The target was a DUF6894 domain-containing protein from an unclassified Methylobacterium, possibly just one domain of it.

Target sequence: MSERFYFDLENGVITISDKEGVEAASLEEAMDEARKVISEMAEEIAEAFPGETWLLVVRDEAGSLVARLPIKA

Starting nanobody, numbered sequentially rather than by an antibody scheme: QVQLVESGGGLVQAGGSLRLSCAASRSGILIFEMGWYRQAPGKQRELVADINIYGRTKYADSVKGRFTIARDNAKNTAYLQMNSLKPEDTAVYYCNADFIEGGIVSLWGQGTQVTVSS

A model of the two together, with the target as the first chain:
Amino acid sequence: MSERFYFDLENGVITISDKEGVEAASLEEAMDEARKVISEMAEEIAEAFPGETWLLVVRDEAGSLVARLPIKA
Amino acid sequence: QVQLVESGGGLVQAGGSLRLSCAASRSGILIFEMGWYRQAPGKQRELVADINIYGRTKYADSVKGRFTIARDNAKNTAYLQMNSLKPEDTAVYYCNADFIEGGIVSLWGQGTQVTVSS
Repeated sequence: MSERFYFDLENGVITISDKEGVEAASLEEAMDEARKVISEMAEEIAEAFPGETWLLVVRDEAGSLVARLPIKA
Repeated sequence: QVQLVESGGGLVQAGGSLRLSCAASRSGILIFEMGWYRQAPGKQRELVADINIYGRTKYADSVKGRFTIARDNAKNTAYLQMNSLKPEDTAVYYCNADFIEGGIVSLWGQGTQVTVSS
């Protein structure tokens, strides 16, 4: 049985909502994907928004907060 | 002053292929969604393909299996590979990008003509 998770991008002012989400077999799989996404985008975020803190916010299908992860290399 | 630079259109015979490119004129911006829309004479503009910052794609049913969208985040560039082209694919193709600059900004390219002859 799979579950759907949503990865929102936030900087405290702007939220870019993940409308579709990602299907994962488990919470652990979703968290692995979230860490991969962070590692891939950290340099781009730092270049685009120097000195700003951006978060990848993981929510489950019910909308419950799973994690708030800083986007850093 | 971000602009989208489009390229890759032209005239091709049915069954042929074309590759469209769309590049943002400035590096160091966060583009969270890029894609192509097309408009044929007498028709409304329709979504062709779209790719978000996570690499997830969406396609119009009419192009699934024939068109592939990809992005190169380092270059702020998207590519649309169009295979097995049909005369009904004839249209002006417009690149669209959504990015953050103060707030959320949506930008459109000037359009690229694609003509597929039978």

All structures and effects described here were computed, and none was measured in an experiment.

## Mutant 1: p.Gly28Arg/p.Ile100Met/p.Gly102Met

In the nanobody's CDR1, Gly28 grazed target Glu47 and Ala48. In CDR3, Ile100 packed against target Ile14, Ile16, Phe49 and Trp54, while Gly102 brushed target Ile14.

Predicted affinity was much lower, and no reliable complex emerged. Flexible methionines may have fitted that hydrophobic patch poorly, but no substitution was tested alone.

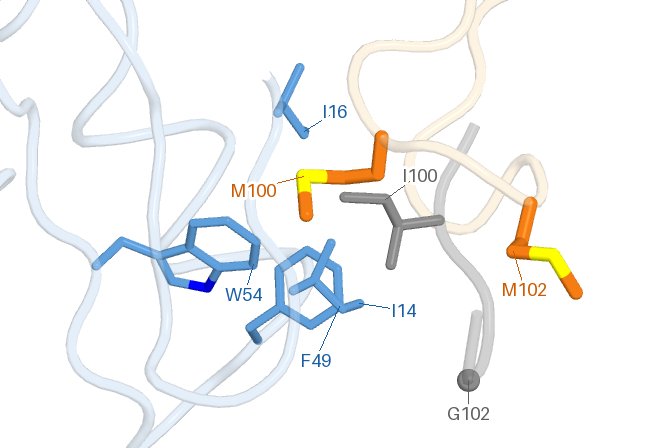
The p.Ile100Met/p.Gly102Met substitutions near target Ile14, Ile16, Phe49 and Trp54, with old side chains gray, new ones orange and target residues blue. Only one of the repeated predictions is pictured each time, with dashes for its possible hydrogen bonds; the text counts only contacts that most of the models share.

## Mutant 2: p.Ile100Val/p.Gly103Arg

Ile100 sat on that same hydrophobic patch, and nearby Gly103 only skimmed target Ile14.

This was a better predicted binder and became the parent sequence. Val100 kept target Ile14, Ile16 and Phe49 but stopped packing against target Trp54, and Arg103 remained peripheral. Valine preserves isoleucine's branched, nonpolar character, though these contacts do not explain the gain.

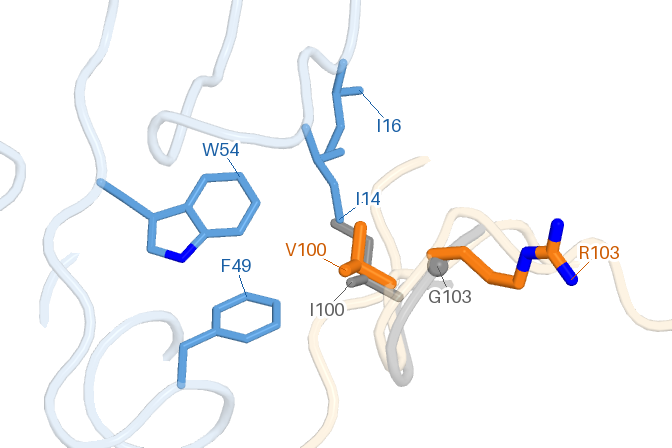
The p.Ile100Val/p.Gly103Arg substitutions beside target Ile14, Ile16, Phe49 and Trp54.

## Mutant 3: p.Phe32Glu/p.Tyr54Met/p.Ile104Val

Phe32 rested on target Ile16, and Ile104 on target Ile14. CDR2's Tyr54 hydrogen-bonded to the backbone of target Phe7 and packed against target Phe7, Val37 and Leu56.

Predicted affinity fell sharply, leaving no dependable binding mode. Glutamate beside a nonpolar residue is probably costly, and methionine offers neither a ring nor a side-chain hydrogen-bond donor.

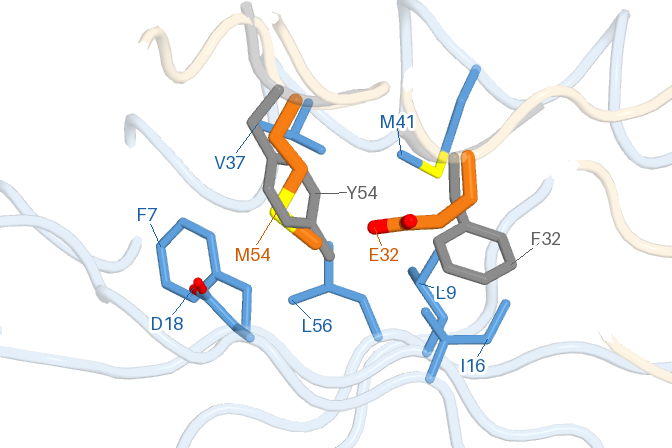
The p.Phe32Glu/p.Tyr54Met substitutions with target Phe7, Ile16, Val37 and Leu56.

## Mutant 4: p.Leu30Phe/p.Arg56Asn/p.Val100Pro

Leu30 lay against target Glu44, Ile45 and Phe49. Arg56 formed a salt bridge with target Asp18, and both packed on target Gly21 and hydrogen-bonded to its backbone. Val100 covered the hydrophobic patch.

The result was a far poorer predicted binder with an uncertain placement. Crowding by phenylalanine, the lost charge or proline's backbone constraint could each have contributed.

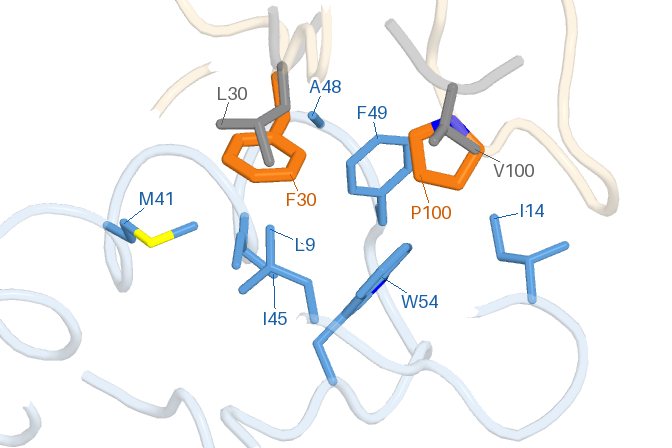
The p.Leu30Phe/p.Val100Pro substitutions among target Ile14, Ile45, Phe49 and Trp54.

## Mutant 5: p.Phe32Tyr/p.Tyr54Ala

Phe32 contacted target Ile16, while Tyr54 held the hydrogen bond to target Phe7.

Predicted affinity was far lower, and the complex could not be modelled convincingly. Alanine presumably left the ring's space empty, obscuring any effect of the added hydroxyl at position 32.

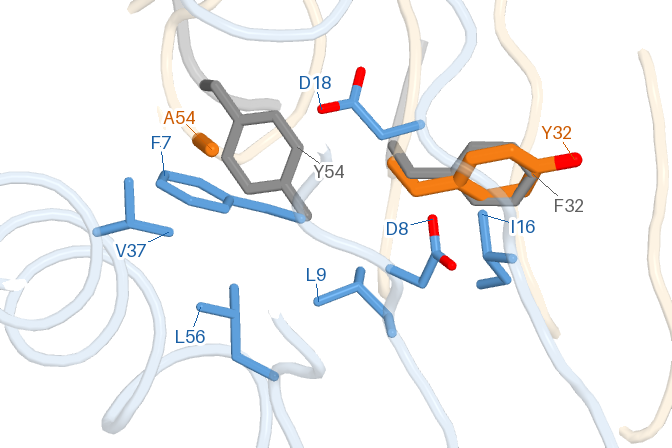
The p.Phe32Tyr/p.Tyr54Ala substitutions near target Phe7, Ile16 and Val37.

## Mutant 6: p.Gly28Ser/p.Ile53Leu/p.Tyr54Ile

Gly28 bordered target Glu47 and Ala48, Ile53 packed against target Met41, and Tyr54 against target Phe7, Val37 and Leu56.

This mutant was a much poorer predicted binder, without a trustworthy pose. Isoleucine is hydrophobic, but probably could not replace tyrosine's flat ring and polar tip.

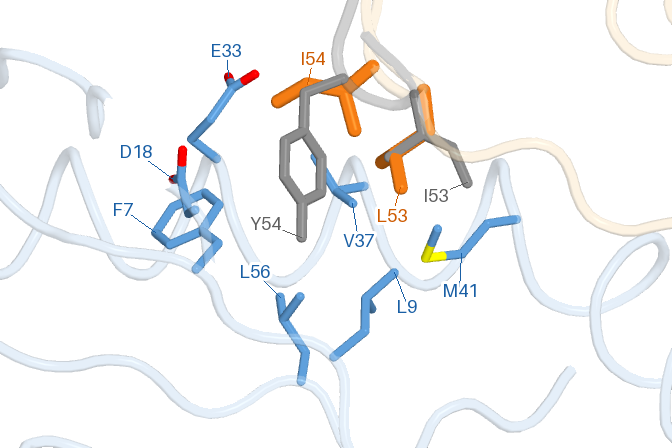
The p.Ile53Leu/p.Tyr54Ile substitutions laid onto the parent's pose, near target Phe7, Val37 and Met41.

## Mutant 7: p.Gly28Pro/p.Leu30Ala/p.Tyr54Leu

Gly28 and Leu30 faced the target helix carrying Glu44, Ile45 and Glu47, and Tyr54 engaged target Phe7.

A large drop in predicted affinity followed, with no clear docking position. Shrinking two packing residues likely removed too much contact, and proline may have strained CDR1.

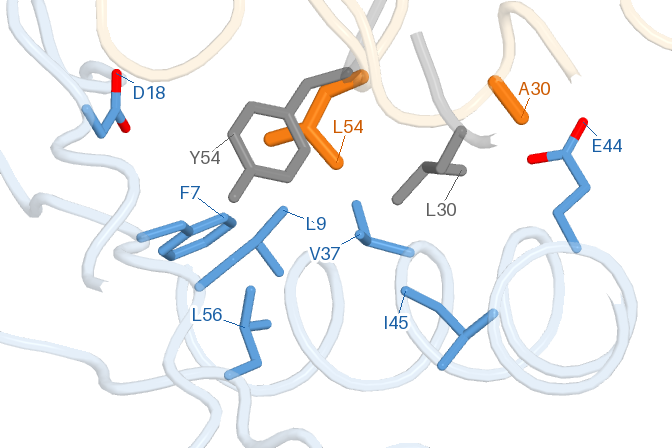
The p.Leu30Ala/p.Tyr54Leu substitutions superimposed on the parent's pose, with target Phe7, Val37, Glu44 and Ile45.

## Mutant 8: p.Ile29Val/p.Ile53Val

Ile29 made only glancing contact with target Ala48, whereas Ile53 packed against target Met41.

Predicted affinity was essentially unchanged, so the parent sequence stayed. Val29 still grazed target Ala48, Val53 lightly touched target Leu9 and Met41, and Leu30 lost its packing on target Ile45. Both positions apparently tolerated a modest trim.

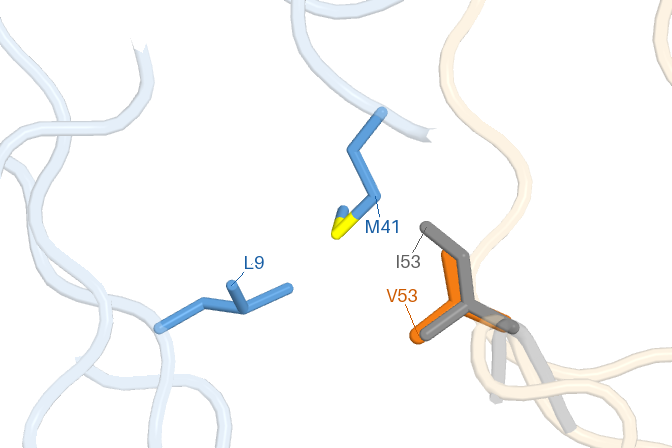
The p.Ile53Val substitution beside target Leu9 and Met41.

## Mutant 9: p.Gly28Tyr/p.Tyr54Phe

Gly28 lay at the edge by target Glu47 and Ala48, and Tyr54 was hydrogen-bonded to target Phe7.

Predicted affinity was much lower, and the pose was unreliable. Phenylalanine keeps the ring but lacks the hydroxyl, hinting that the hydrogen bond mattered, although the bulk at position 28 could also have been responsible.

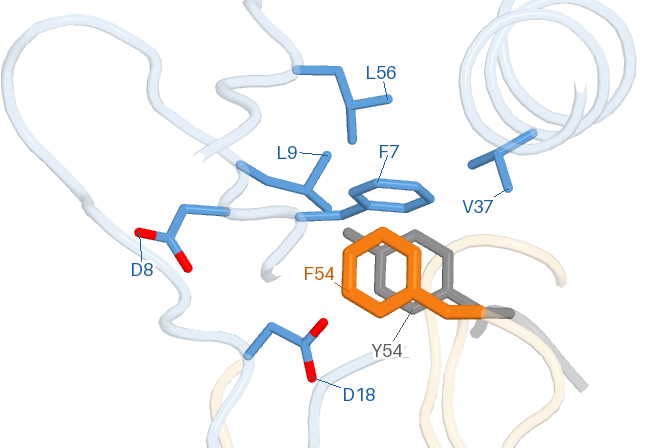
The p.Tyr54Phe substitution with target Phe7, Val37 and Leu56.

## Mutant 10: p.Ile29Leu/p.Tyr54Phe/p.Arg56Gln

Ile29 skimmed target Ala48, Tyr54 bonded to target Phe7, and Arg56 paired with target Asp18.

These substitutions gave a far poorer predicted binder that found no settled position. Removing both the hydroxyl and the positive charge plausibly deprived CDR2 of its polar anchors.

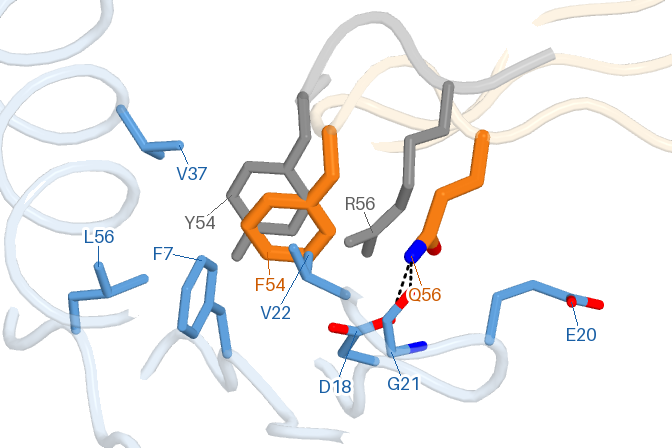
The p.Tyr54Phe/p.Arg56Gln substitutions near target Phe7, Asp18 and Gly21.

## Mutant 11: p.Ile29Val/p.Tyr54Leu

Ile29 brushed target Ala48, and Tyr54 sat among target Phe7, Val37 and Leu56.

Predicted affinity was lower. Leu54 lost the hydrogen bond and only grazed target Phe7, Asp18, Val37 and Met41, while Val100 stopped packing against target Ile14. Val29 kept its light contact and had been tolerated in mutant 8, making leucine the likelier cause.

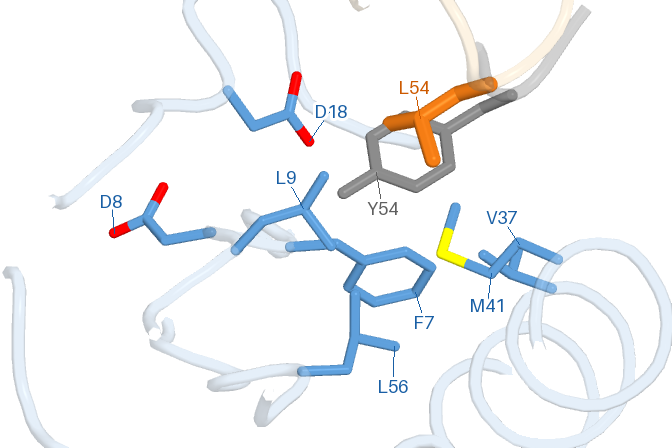
The p.Tyr54Leu substitution with target Phe7, Asp18, Val37 and Met41.

## Mutant 12: p.Ile53Glu/p.Arg56Asn/p.Lys58Arg

Ile53 rested on target Met41, while Arg56 and Lys58 formed salt bridges with target Asp18 and Glu20, respectively.

The mutant was a much poorer predicted binder, with no credible complex. Although position 58 stayed positive, CDR2 became more negative overall, which probably suited this acidic surface badly.

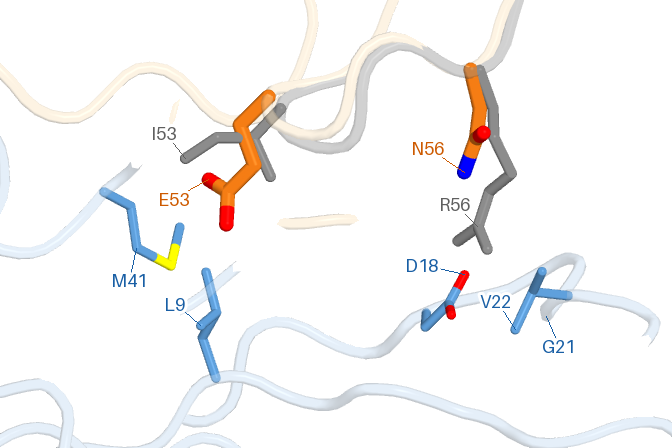
The p.Ile53Glu/p.Arg56Asn substitutions placed on the parent's pose, near target Asp18, Gly21 and Met41.

## Mutant 13: p.Glu33Gly/p.Tyr54Ala

Glu33 had no consistent target contact, whereas Tyr54 both packed against and bonded to target Phe7.

Predicted affinity dropped steeply, and the binding mode was unresolved. As in mutant 5, losing the tyrosine was the obvious suspect, though glycine might also have loosened CDR1.

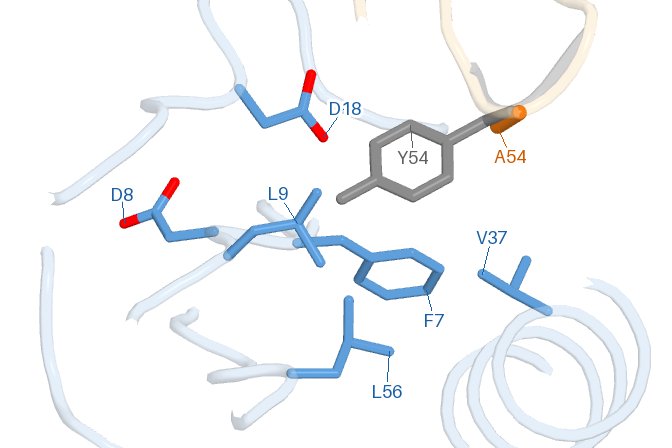
The p.Tyr54Ala substitution overlaid on the parent's pose, with target Phe7, Val37 and Leu56.

## Mutant 14: p.Gly28Asn/p.Ile104Thr

Gly28 lightly touched target Glu47 and Ala48, and Ile104 packed against target Ile14.

Predicted affinity was far lower, with no dependable pose. Smaller, polar threonine may have weakened a hydrophobic contact, but asparagine's part could not be separated out.

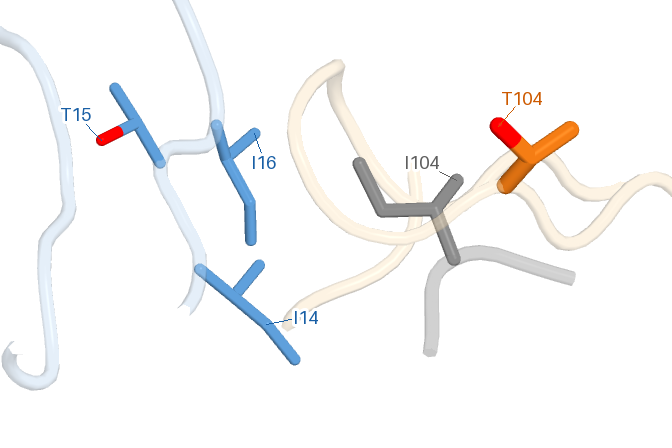
The p.Ile104Thr substitution mapped onto the parent's pose, beside target Ile14, Thr15 and Ile16.

## Mutant 15: p.Gly28Arg/p.Ile53Ala/p.Tyr54Trp

Gly28 bordered target Glu47 and Ala48, Ile53 contacted target Met41, and Tyr54 was bonded to the backbone of target Phe7.

This was a much better predicted binder and became the parent sequence. The nanobody's Trp54 retained the hydrogen bond and packed against target Phe7, Leu9, Ile16, Ser17 and Asp18. Arg28 and Ala53 made only light contacts. Elsewhere, framework Arg71 gained a salt bridge with target Glu44, and Val100 packed against the target's own Trp54.

Tryptophan was the likeliest contributor, though it was not isolated. Among the replacements tried at position 54, only it combined an aromatic ring with a hydrogen-bond donor.

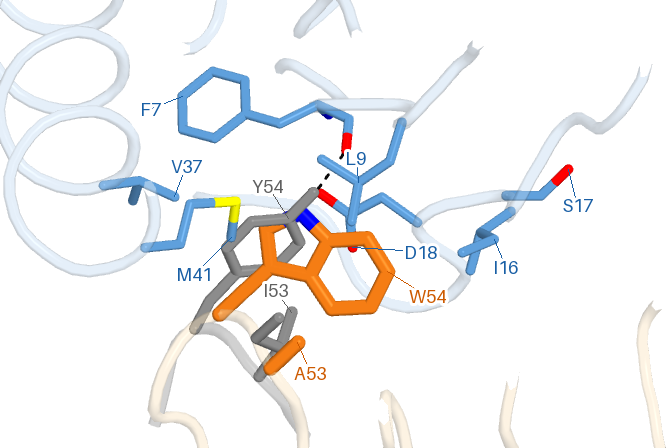
The p.Ile53Ala/p.Tyr54Trp substitutions among target Phe7, Leu9, Ile16, Ser17, Asp18 and Met41.

## Mutant 16: p.Ala53Ile/p.Thr57Ile/p.Arg103Gly

Ala53 scarcely reached target Met41, Thr57 had no steady target contact, and Arg103 grazed target Ile14.

Predicted affinity was higher, and these substitutions were kept. Ile53 restored packing against target Met41, a plausible source of the gain, while Ile57 made no steady contact and Gly103 stayed peripheral. Leu30 gained packing on target Ala48, and Val100 lost it on target Trp54.

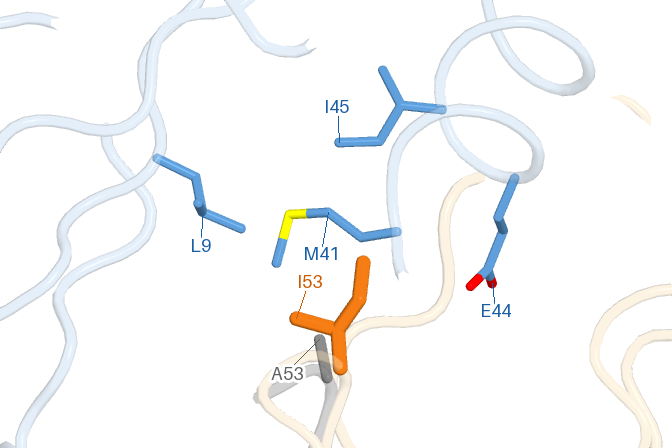
The p.Ala53Ile substitution near target Leu9, Met41, Glu44 and Ile45.

## What the predictions favored

Mutant 16 was the best design overall, with a confidently modelled interface and much higher predicted affinity than the start. Its net substitutions were p.Gly28Arg/p.Tyr54Trp/p.Thr57Ile/p.Ile100Val.

Final sequence: QVQLVESGGGLVQAGGSLRLSCAASRSRILIFEMGWYRQAPGKQRELVADINIWGRIKYADSVKGRFTIARDNAKNTAYLQMNSLKPEDTAVYYCNADFVEGGIVSLWGQGTQVTVSS

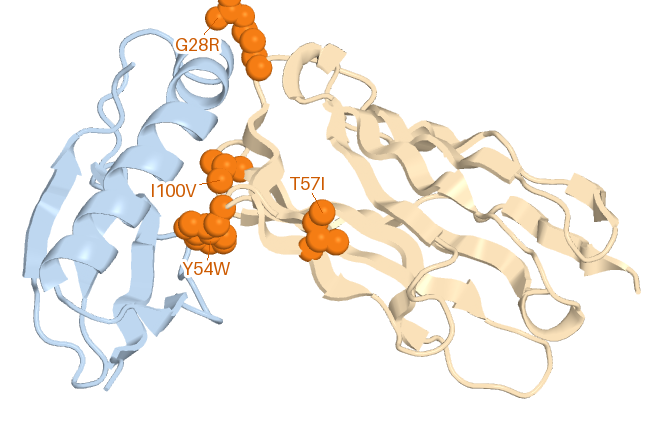
The final complex, with the target pale blue, the nanobody pale orange and side chains that differ from the start as orange spheres.

The predictions favored a large aromatic hydrogen-bond donor at nanobody position 54, facing target Phe7, with tryptophan present in the best designs. Nonpolar side chains carried the surrounding packing: Leu30 on target Ile45, Ala48, Phe49 and Trp54, Phe32 on target Ile16, Ile53 on target Met41, Val100 on target Ile16 and Phe49, and Ile104 on target Ile14. Positive charges complemented the acidic residues, with Arg56 meeting target Asp18 and Arg71 meeting target Glu44, where Asn73 also packed.

The clearest thing to avoid was a residue at position 54 lacking either the ring or the donor. Mutants that neutralized Arg56 or made positions 32, 53 or 104 more polar also had much lower predicted affinity, although each carried other substitutions too.